The surface to be covered on this target, a DUF1330 domain-containing protein from Bacteroidota, is the edge of a β-sheet and the hollow beside it, where helices lie against the sheet. The edge strand presents backbone groups that can pair with another strand. The hollow is lined largely with aromatic and aliphatic side chains, and its rim carries several positive charges.

The target sequence is: MLYYTQVVFVKQGQEDAFHAFEDQVLPLLQQYRGELIYRVRPAESSVITTTMGLPYEIHLVTFPTRADFEAYRDDPQRRQYMGLKDQSIERVILIEGTAL

The starting design, a minibinder of 93 residues, is: MSEAARRAIIVAQIVLEFIDEFPEATEVLATVDVDPRGDLSVALGGYRPGRRGREPLDPREVEAASRRIARRHGVRPTRAQLDALRAGDHSLT

Structure prediction before any mutation:
Amino acid sequence: MLYYTQVVFVKQGQEDAFHAFEDQVLPLLQQYRGELIYRVRPAESSVITTTMGLPYEIHLVTFPTRADFEAYRDDPQRRQYMGLKDQSIERVILIEGTAL
Amino acid sequence: MSEAARRAIIVAQIVLEFIDEFPEATEVLATVDVDPRGDLSVALGGYRPGRRGREPLDPREVEAASRRIARRHGVRPTRAQLDALRAGDHSLT
């Protein structure tokens, strides 16, 4: 079982494009045995300290194997929406772990 | 402090040091493994904006930085982790 923690930073004014991207790609997780454990959009006031700016969303996702994650990543439908990702996402940090 | 908390702090420090060395990176991936003996291994990679969309960071620079940063914290990436970081887009969204 692999655990994926993702911290997403969205370009100011591009939140709608980011939501449109998510609407297309997050449902694809389950086709590859991915599970969205939580997805949070912290309020600015809930971010106590940061050296990287305000995160827009934080995700926890699991996949049984790395091959499952790679198949999701490389899914042809997901890849059709990379324009929306490039338009909307300022930075992504992804941490893959086997157990924490 | 628990062992898991210690590992989490080490991983966070390693990720921050990598971001400091590659401020151009818009995507950062850290692979983290804990073997049955409790030994931590970490490898890092990422992407930057390029003329044709996203470009991987230079693989030689990334491998050297990943090894140097991880060693500074008393850990090291495995070859398998370093090889795994060569694949495309490193994000869930």

What each mutation does is inferred from computer predictions of the complex, so structures and outcomes alike are computed rather than measured.

In the starting model, the binder's first strand, from Thr26 to Val32, runs along the target's edge strand and makes backbone hydrogen bonds with its Val92, Leu94 and Glu96. The binder's first helix rests on target Met52 and Ile93, while its C-terminal loop, from Asp89 to Thr93, reaches into the hollow. Each candidate is compared with the parent sequence, meaning the best design so far, and a mutation is carried forward only if it improves on that parent.

The candidate S91H is predicted to bind about as well as the parent sequence. In the binder's terminal loop, Ser91 hydrogen bonds to target Arg78 and Lys85, whereas histidine only grazes these residues and their neighbors. A salt bridge from binder Arg54 to target Asp86 also goes, as does the close approach of Arg54 to the like charge of target Lys85. The serine's hydrogen bonds appear dispensable, perhaps because water can satisfy such polar groups nearly as well.

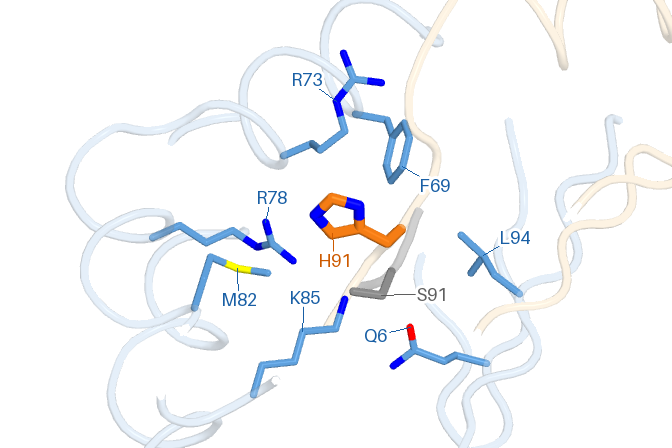
The S91H site, with the old side chain in gray, the new one in orange and target residues, including Arg73, Arg78 and Lys85, in blue. Each close-up shows one of several predicted models, with close polar atoms joined by dashes; the discussion ignores those that don't recur across predictions.

With L92N, predicted binding is essentially unchanged. Binder Leu92 sits in the hollow against target Tyr4, Gln6, Val61, Phe69 and Leu94, and its backbone hydrogen bonds to Gln6 and Tyr72. The polar asparagine finds no lasting contact, and the neighboring binder Ser91 loses its hydrogen bonds too. Removing a well-packed leucine would usually be costly, so the result suggests that the modelled complex depends little on this loop.

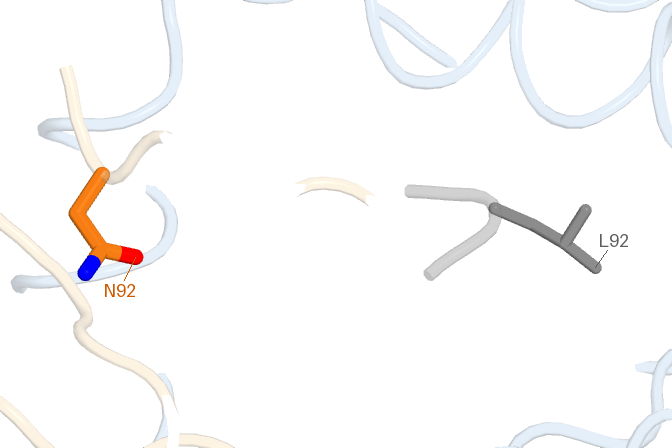
The L92N site, with the old binder laid onto the new pose and no target residue near enough to be drawn.

R54Y gives neither a better nor a poorer predicted binder. Arg54, on the binder's third strand, forms a salt bridge with target Asp86 but also lies close to the positive Lys85. Tyrosine rests against both without carrying a charge. An attraction and a repulsion are removed together, and they may roughly cancel.

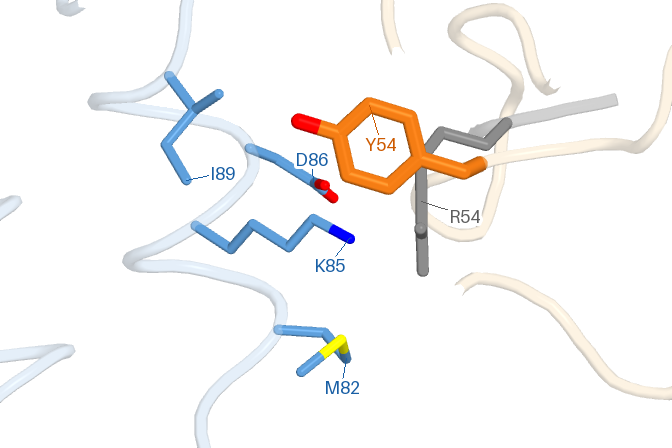
R54Y beside target Met82, Lys85, Asp86 and Ile89.

The mutation A30R makes a far poorer predicted binder. Ala30 lies within the binder's pairing strand, where its backbone bonds to target Leu94 and Glu96 and its methyl group meets Ile95. With arginine here, the binder cannot be placed on the target with any certainty, so there are no new contacts to interpret. One possibility is that a long, positively charged side chain is hard to accommodate at this point without disturbing the strand pairing or the binder's own fold.

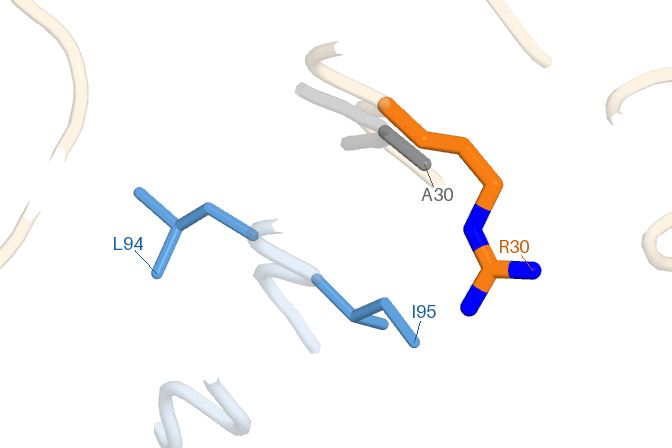
A30R with target Leu94 and Ile95.

D33L leaves the prediction about where it was. Binder position 33 lies just beyond the paired stretch of the first strand, and both aspartate and leucine only brush target Thr98. Elsewhere, binder Val34 gains contact with target Leu100 and binder Asp89 with target Arg73, but these additions bring no clear benefit.

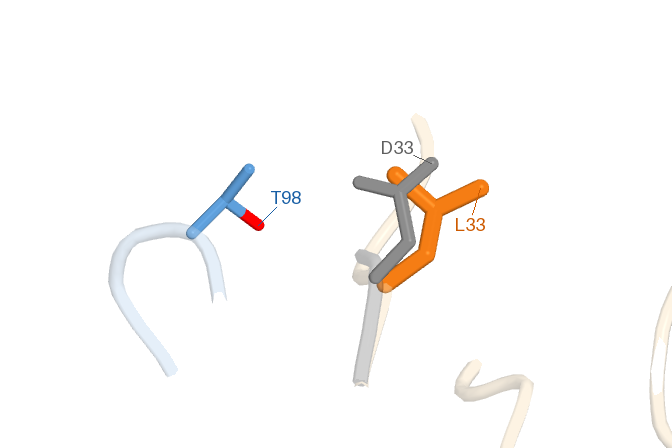
D33L next to target Thr98.

The V28F candidate is comparable to its parent as a predicted binder. Phenylalanine keeps the backbone bonds from binder position 28 to target Val92 and Leu94, and adds packing against Arg91 and Ile93. Small gains appear elsewhere, while binder Ala25 loses its backbone bond to target Arg91. There is evidently room for a ring on this part of the pairing strand, though what it adds may be offset by that loss.

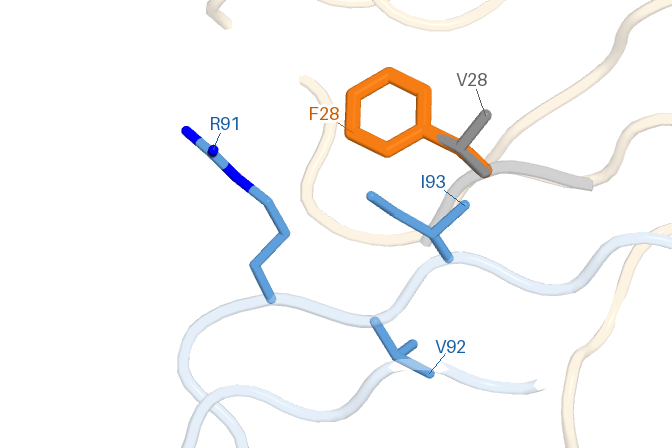
V28F alongside target Arg91, Val92 and Ile93.

For D89E, the predicted outcome is a near tie. Asp89 in the binder's terminal loop forms salt bridges with target Arg78 and Lys85. Glutamate has the same charge on a side chain one methylene longer, yet it makes neither bridge and shows a backbone hydrogen bond with target Arg73 instead. Even a conservative mutation can rearrange contacts, and these particular bridges do not seem essential.

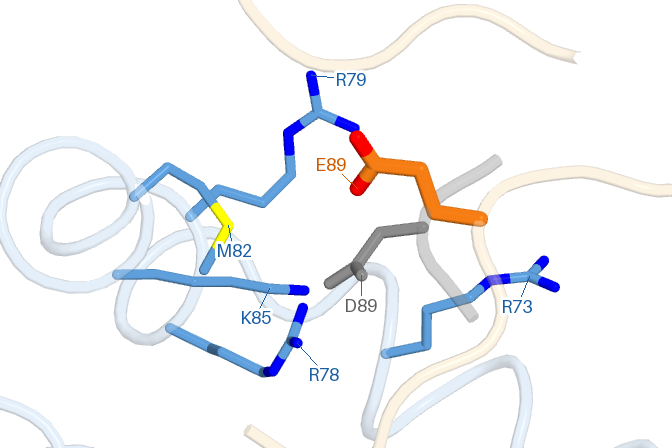
D89E among target Arg73, Arg78, Arg79, Met82 and Lys85.

L29V has little effect on predicted binding. Leu29 on the binder's pairing strand leans on target Leu94, and the shorter valine still reaches it. Binder Thr31 loses its packing against target Glu96, while binder Val34 and Asp89 pick up target Leu100 and Arg73, respectively. Valine suits a β-strand, but here it finds no partner that leucine lacks.

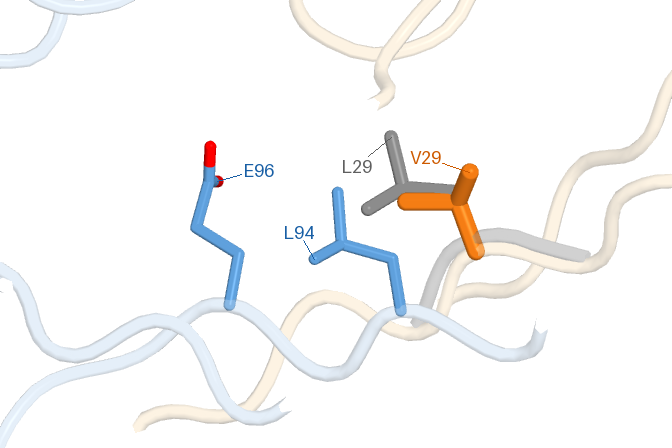
L29V with target Leu94 and Glu96.

As a predicted binder, L92V is on a par with the parent sequence. Valine in the binder's terminal loop reproduces leucine's packing against target Tyr4, Gln6, Val61, Phe69 and Leu94, along with the backbone bonds to Gln6 and Tyr72. Binder Thr93 adds a backbone bond to target Arg78. A smaller hydrophobic side chain appears to suit the hollow just as well.

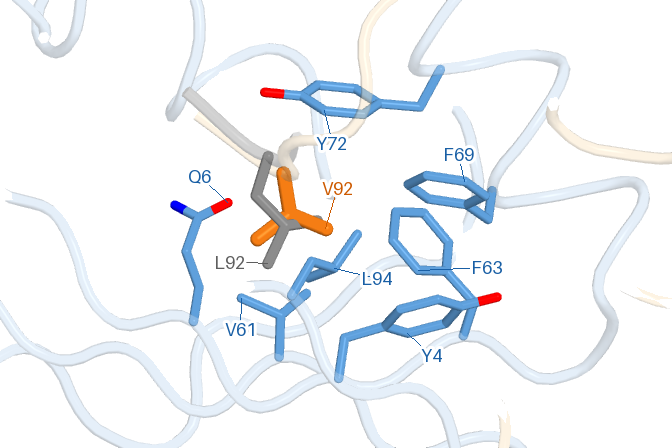
L92V surrounded by target Tyr4, Gln6, Val61, Phe69, Tyr72 and Leu94.

The candidate carrying I19M is level with the parent sequence as a predicted binder. From the first helix, binder Ile19 touches target Met52 and Ile93. Methionine preserves both contacts and extends to target Arg91, and binder Glu27 gains contact with target Val92. Either hydrophobic side chain seems to cover this patch adequately.

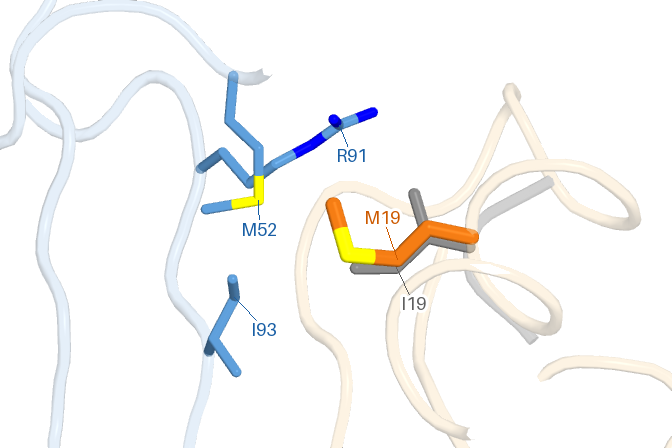
I19M facing target Met52, Arg91 and Ile93.

A30E yields a predicted binder about as good as the parent. Glutamate retains the backbone bonds to target Leu94 and Glu96 and the packing on Ile95. In the binder's terminal loop, Ala87 gains a backbone bond to target Arg73 and Asp89 a salt bridge with target Arg79. This refines the reading of A30R, since position 30 can hold something larger than alanine. Arginine's difficulty more likely comes from its positive charge or its still greater length, and these variants do not separate the two.

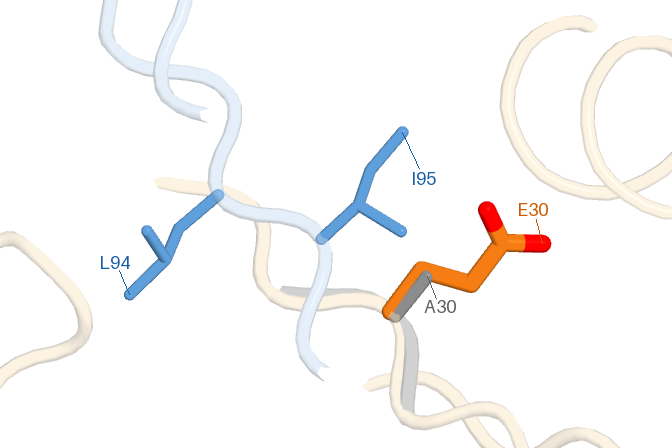
A30E with target Leu94 and Ile95.

With L92Y, predicted binding holds steady. Tyrosine occupies the hollow much as leucine does and adds a hydrogen bond to target His59, but it gives up the packing on Phe69 and the backbone bond to Gln6. Its binder neighbors, Ser91 and Thr93, each lose some contact as well. The hollow can accept an aromatic ring, with no net gain.

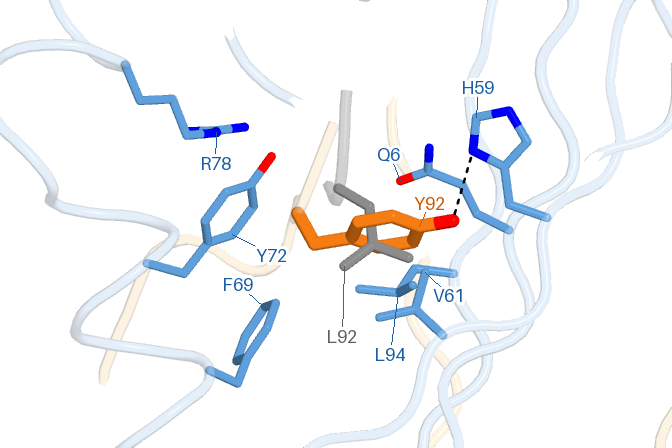
L92Y among target Gln6, His59, Val61, Phe69, Tyr72 and Leu94.

The candidate T31I is a better predicted binder and becomes the parent sequence. On the binder's pairing strand, threonine and isoleucine both lie against target Glu96. Farther away, binder Ala87 gains a backbone bond to target Arg73, and binder Asp89 settles against the same arginine. Each of those contacts also appears in candidates that merely tie, so the contacts alone do not explain the improvement. Isoleucine keeps the β-branching that favors a strand, and it may help by burying more nonpolar surface.

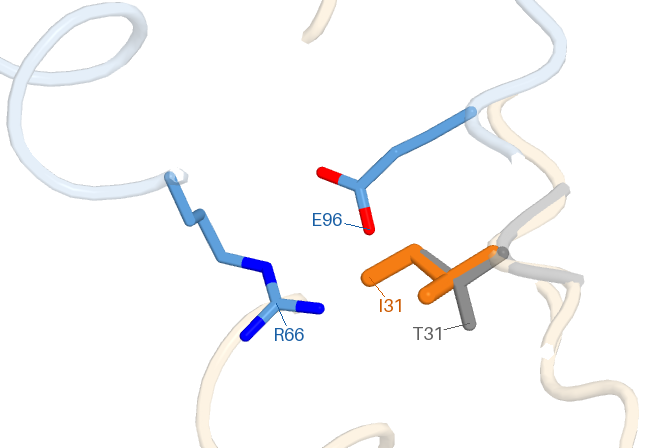
T31I near target Arg66 and Glu96.

Adding L16E produces a better predicted binder, and the parent sequence is now T31I+L16E. In the T31I model, Leu16 on the binder's first helix only skims target Met52. Glutamate rests against Met52 and also hydrogen bonds to Thr51 in the same target loop. The gain plausibly comes from a side chain with two roles, its methylenes meeting the methionine while its carboxylate accepts a hydrogen bond.

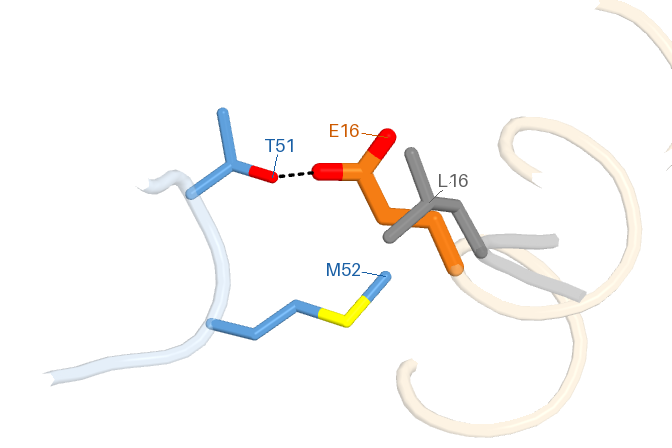
L16E beside target Thr51 and Met52.

L29M gives a better predicted binder than that parent, and it too is carried forward. Leucine at this position of the pairing strand reaches only target Leu94, whereas methionine also touches Phe69 in the hollow. Binder Ile19 and Thr93 regain packing on target Met52 and Leu26, respectively, although Thr93 loses a backbone bond to target Arg78. Since the shorter valine made no difference earlier, the likely advantage is the reach of methionine's flexible, unbranched side chain.

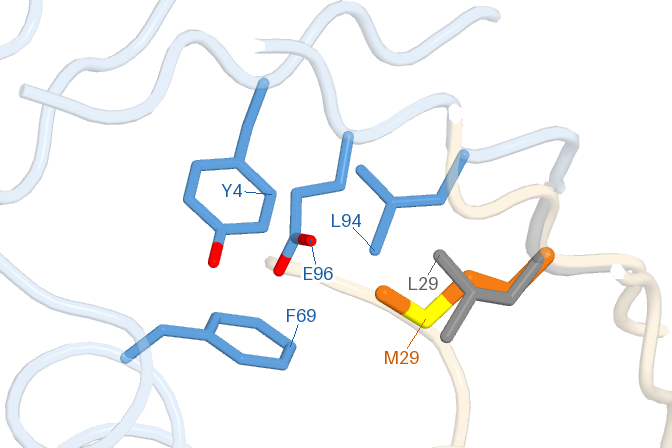
L29M with target Tyr4, Phe69, Leu94 and Glu96.

The mutation I10L leaves predicted binding much the same. Neither isoleucine nor leucine at this position of the binder's first helix keeps any contact with the target. An exchange of similar hydrophobic residues away from the interface would be expected to matter little.

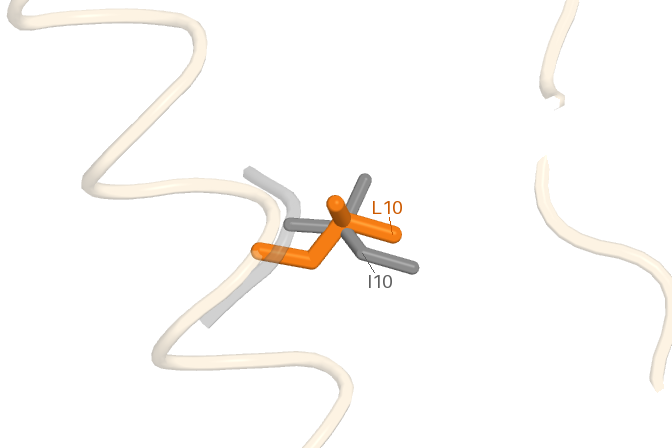
The I10L site, with no target residue close enough to be drawn.

V34L is predicted to bind about as well as its parent. Toward the end of the binder's first strand, valine lightly touches target Thr98, and leucine makes an equally faint contact with Leu100. Neither seems to bury enough surface to count.

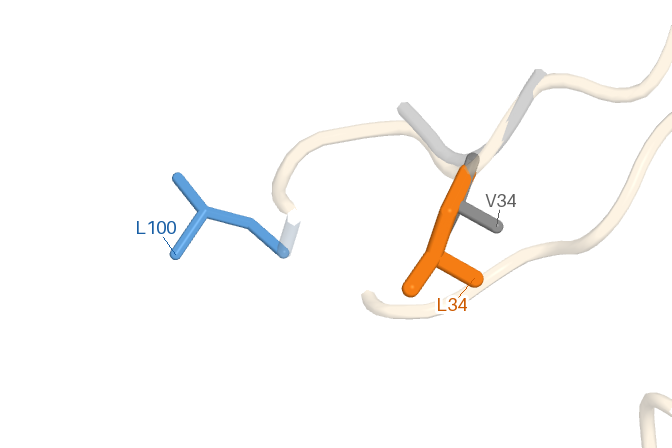
V34L next to target Leu100.

With V11I, the candidate is no better or poorer as a predicted binder. Val11 on the binder's first helix grazes target Ile95, and isoleucine, though larger, holds no persistent contact. This position appears to lie at the margin of the interface.

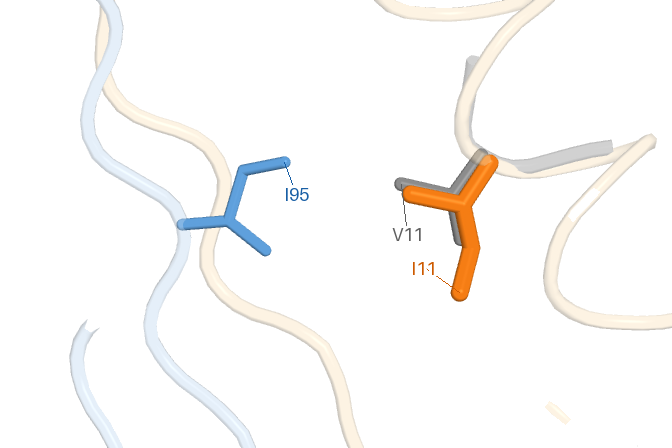
V11I near target Ile95.

The best design overall is L16E+L29M+T31I, a far better predicted binder than the starting design, and its interface is modelled with confidence.

Its sequence is: MSEAARRAIIVAQIVEEFIDEFPEATEVMAIVDVDPRGDLSVALGGYRPGRRGREPLDPREVEAASRRIARRHGVRPTRAQLDALRAGDHSLT

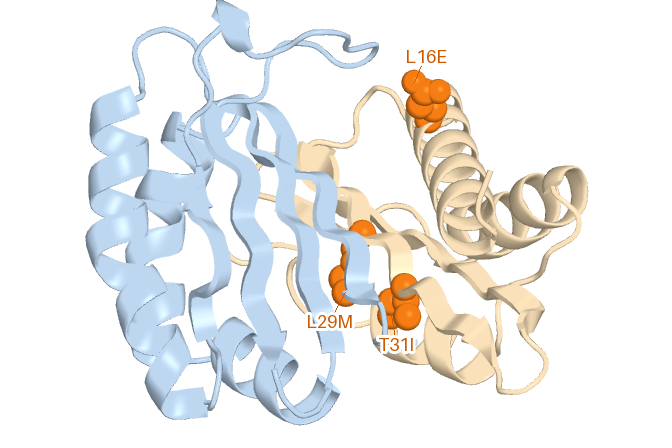
The whole final complex, with the target in pale blue, the binder in pale orange and the side chains of L16E+L29M+T31I as orange spheres.

Against this target, the predictions favor a binder strand, here positions 26 to 32, whose backbone pairs with target Val92, Leu94 and Glu96. On that strand they favor a long, flexible hydrophobic side chain at position 29 to reach target Phe69 as well as Leu94, and a nonpolar β-branched one at position 31 against target Glu96. On the binder's first helix, they favor glutamate at position 16 to engage target Thr51 and Met52, with either isoleucine or methionine at position 19 covering Met52 and Ile93.

The binder's terminal loop fills the hollow and meets its charged rim, but the predictions are tolerant there: leucine, valine, tyrosine and even asparagine fare alike at position 92, and the polar contacts of position 89 or 91 can be lost without clear cost. The mutation to avoid is arginine at binder position 30, within the paired strand, where alanine and glutamate are both accepted.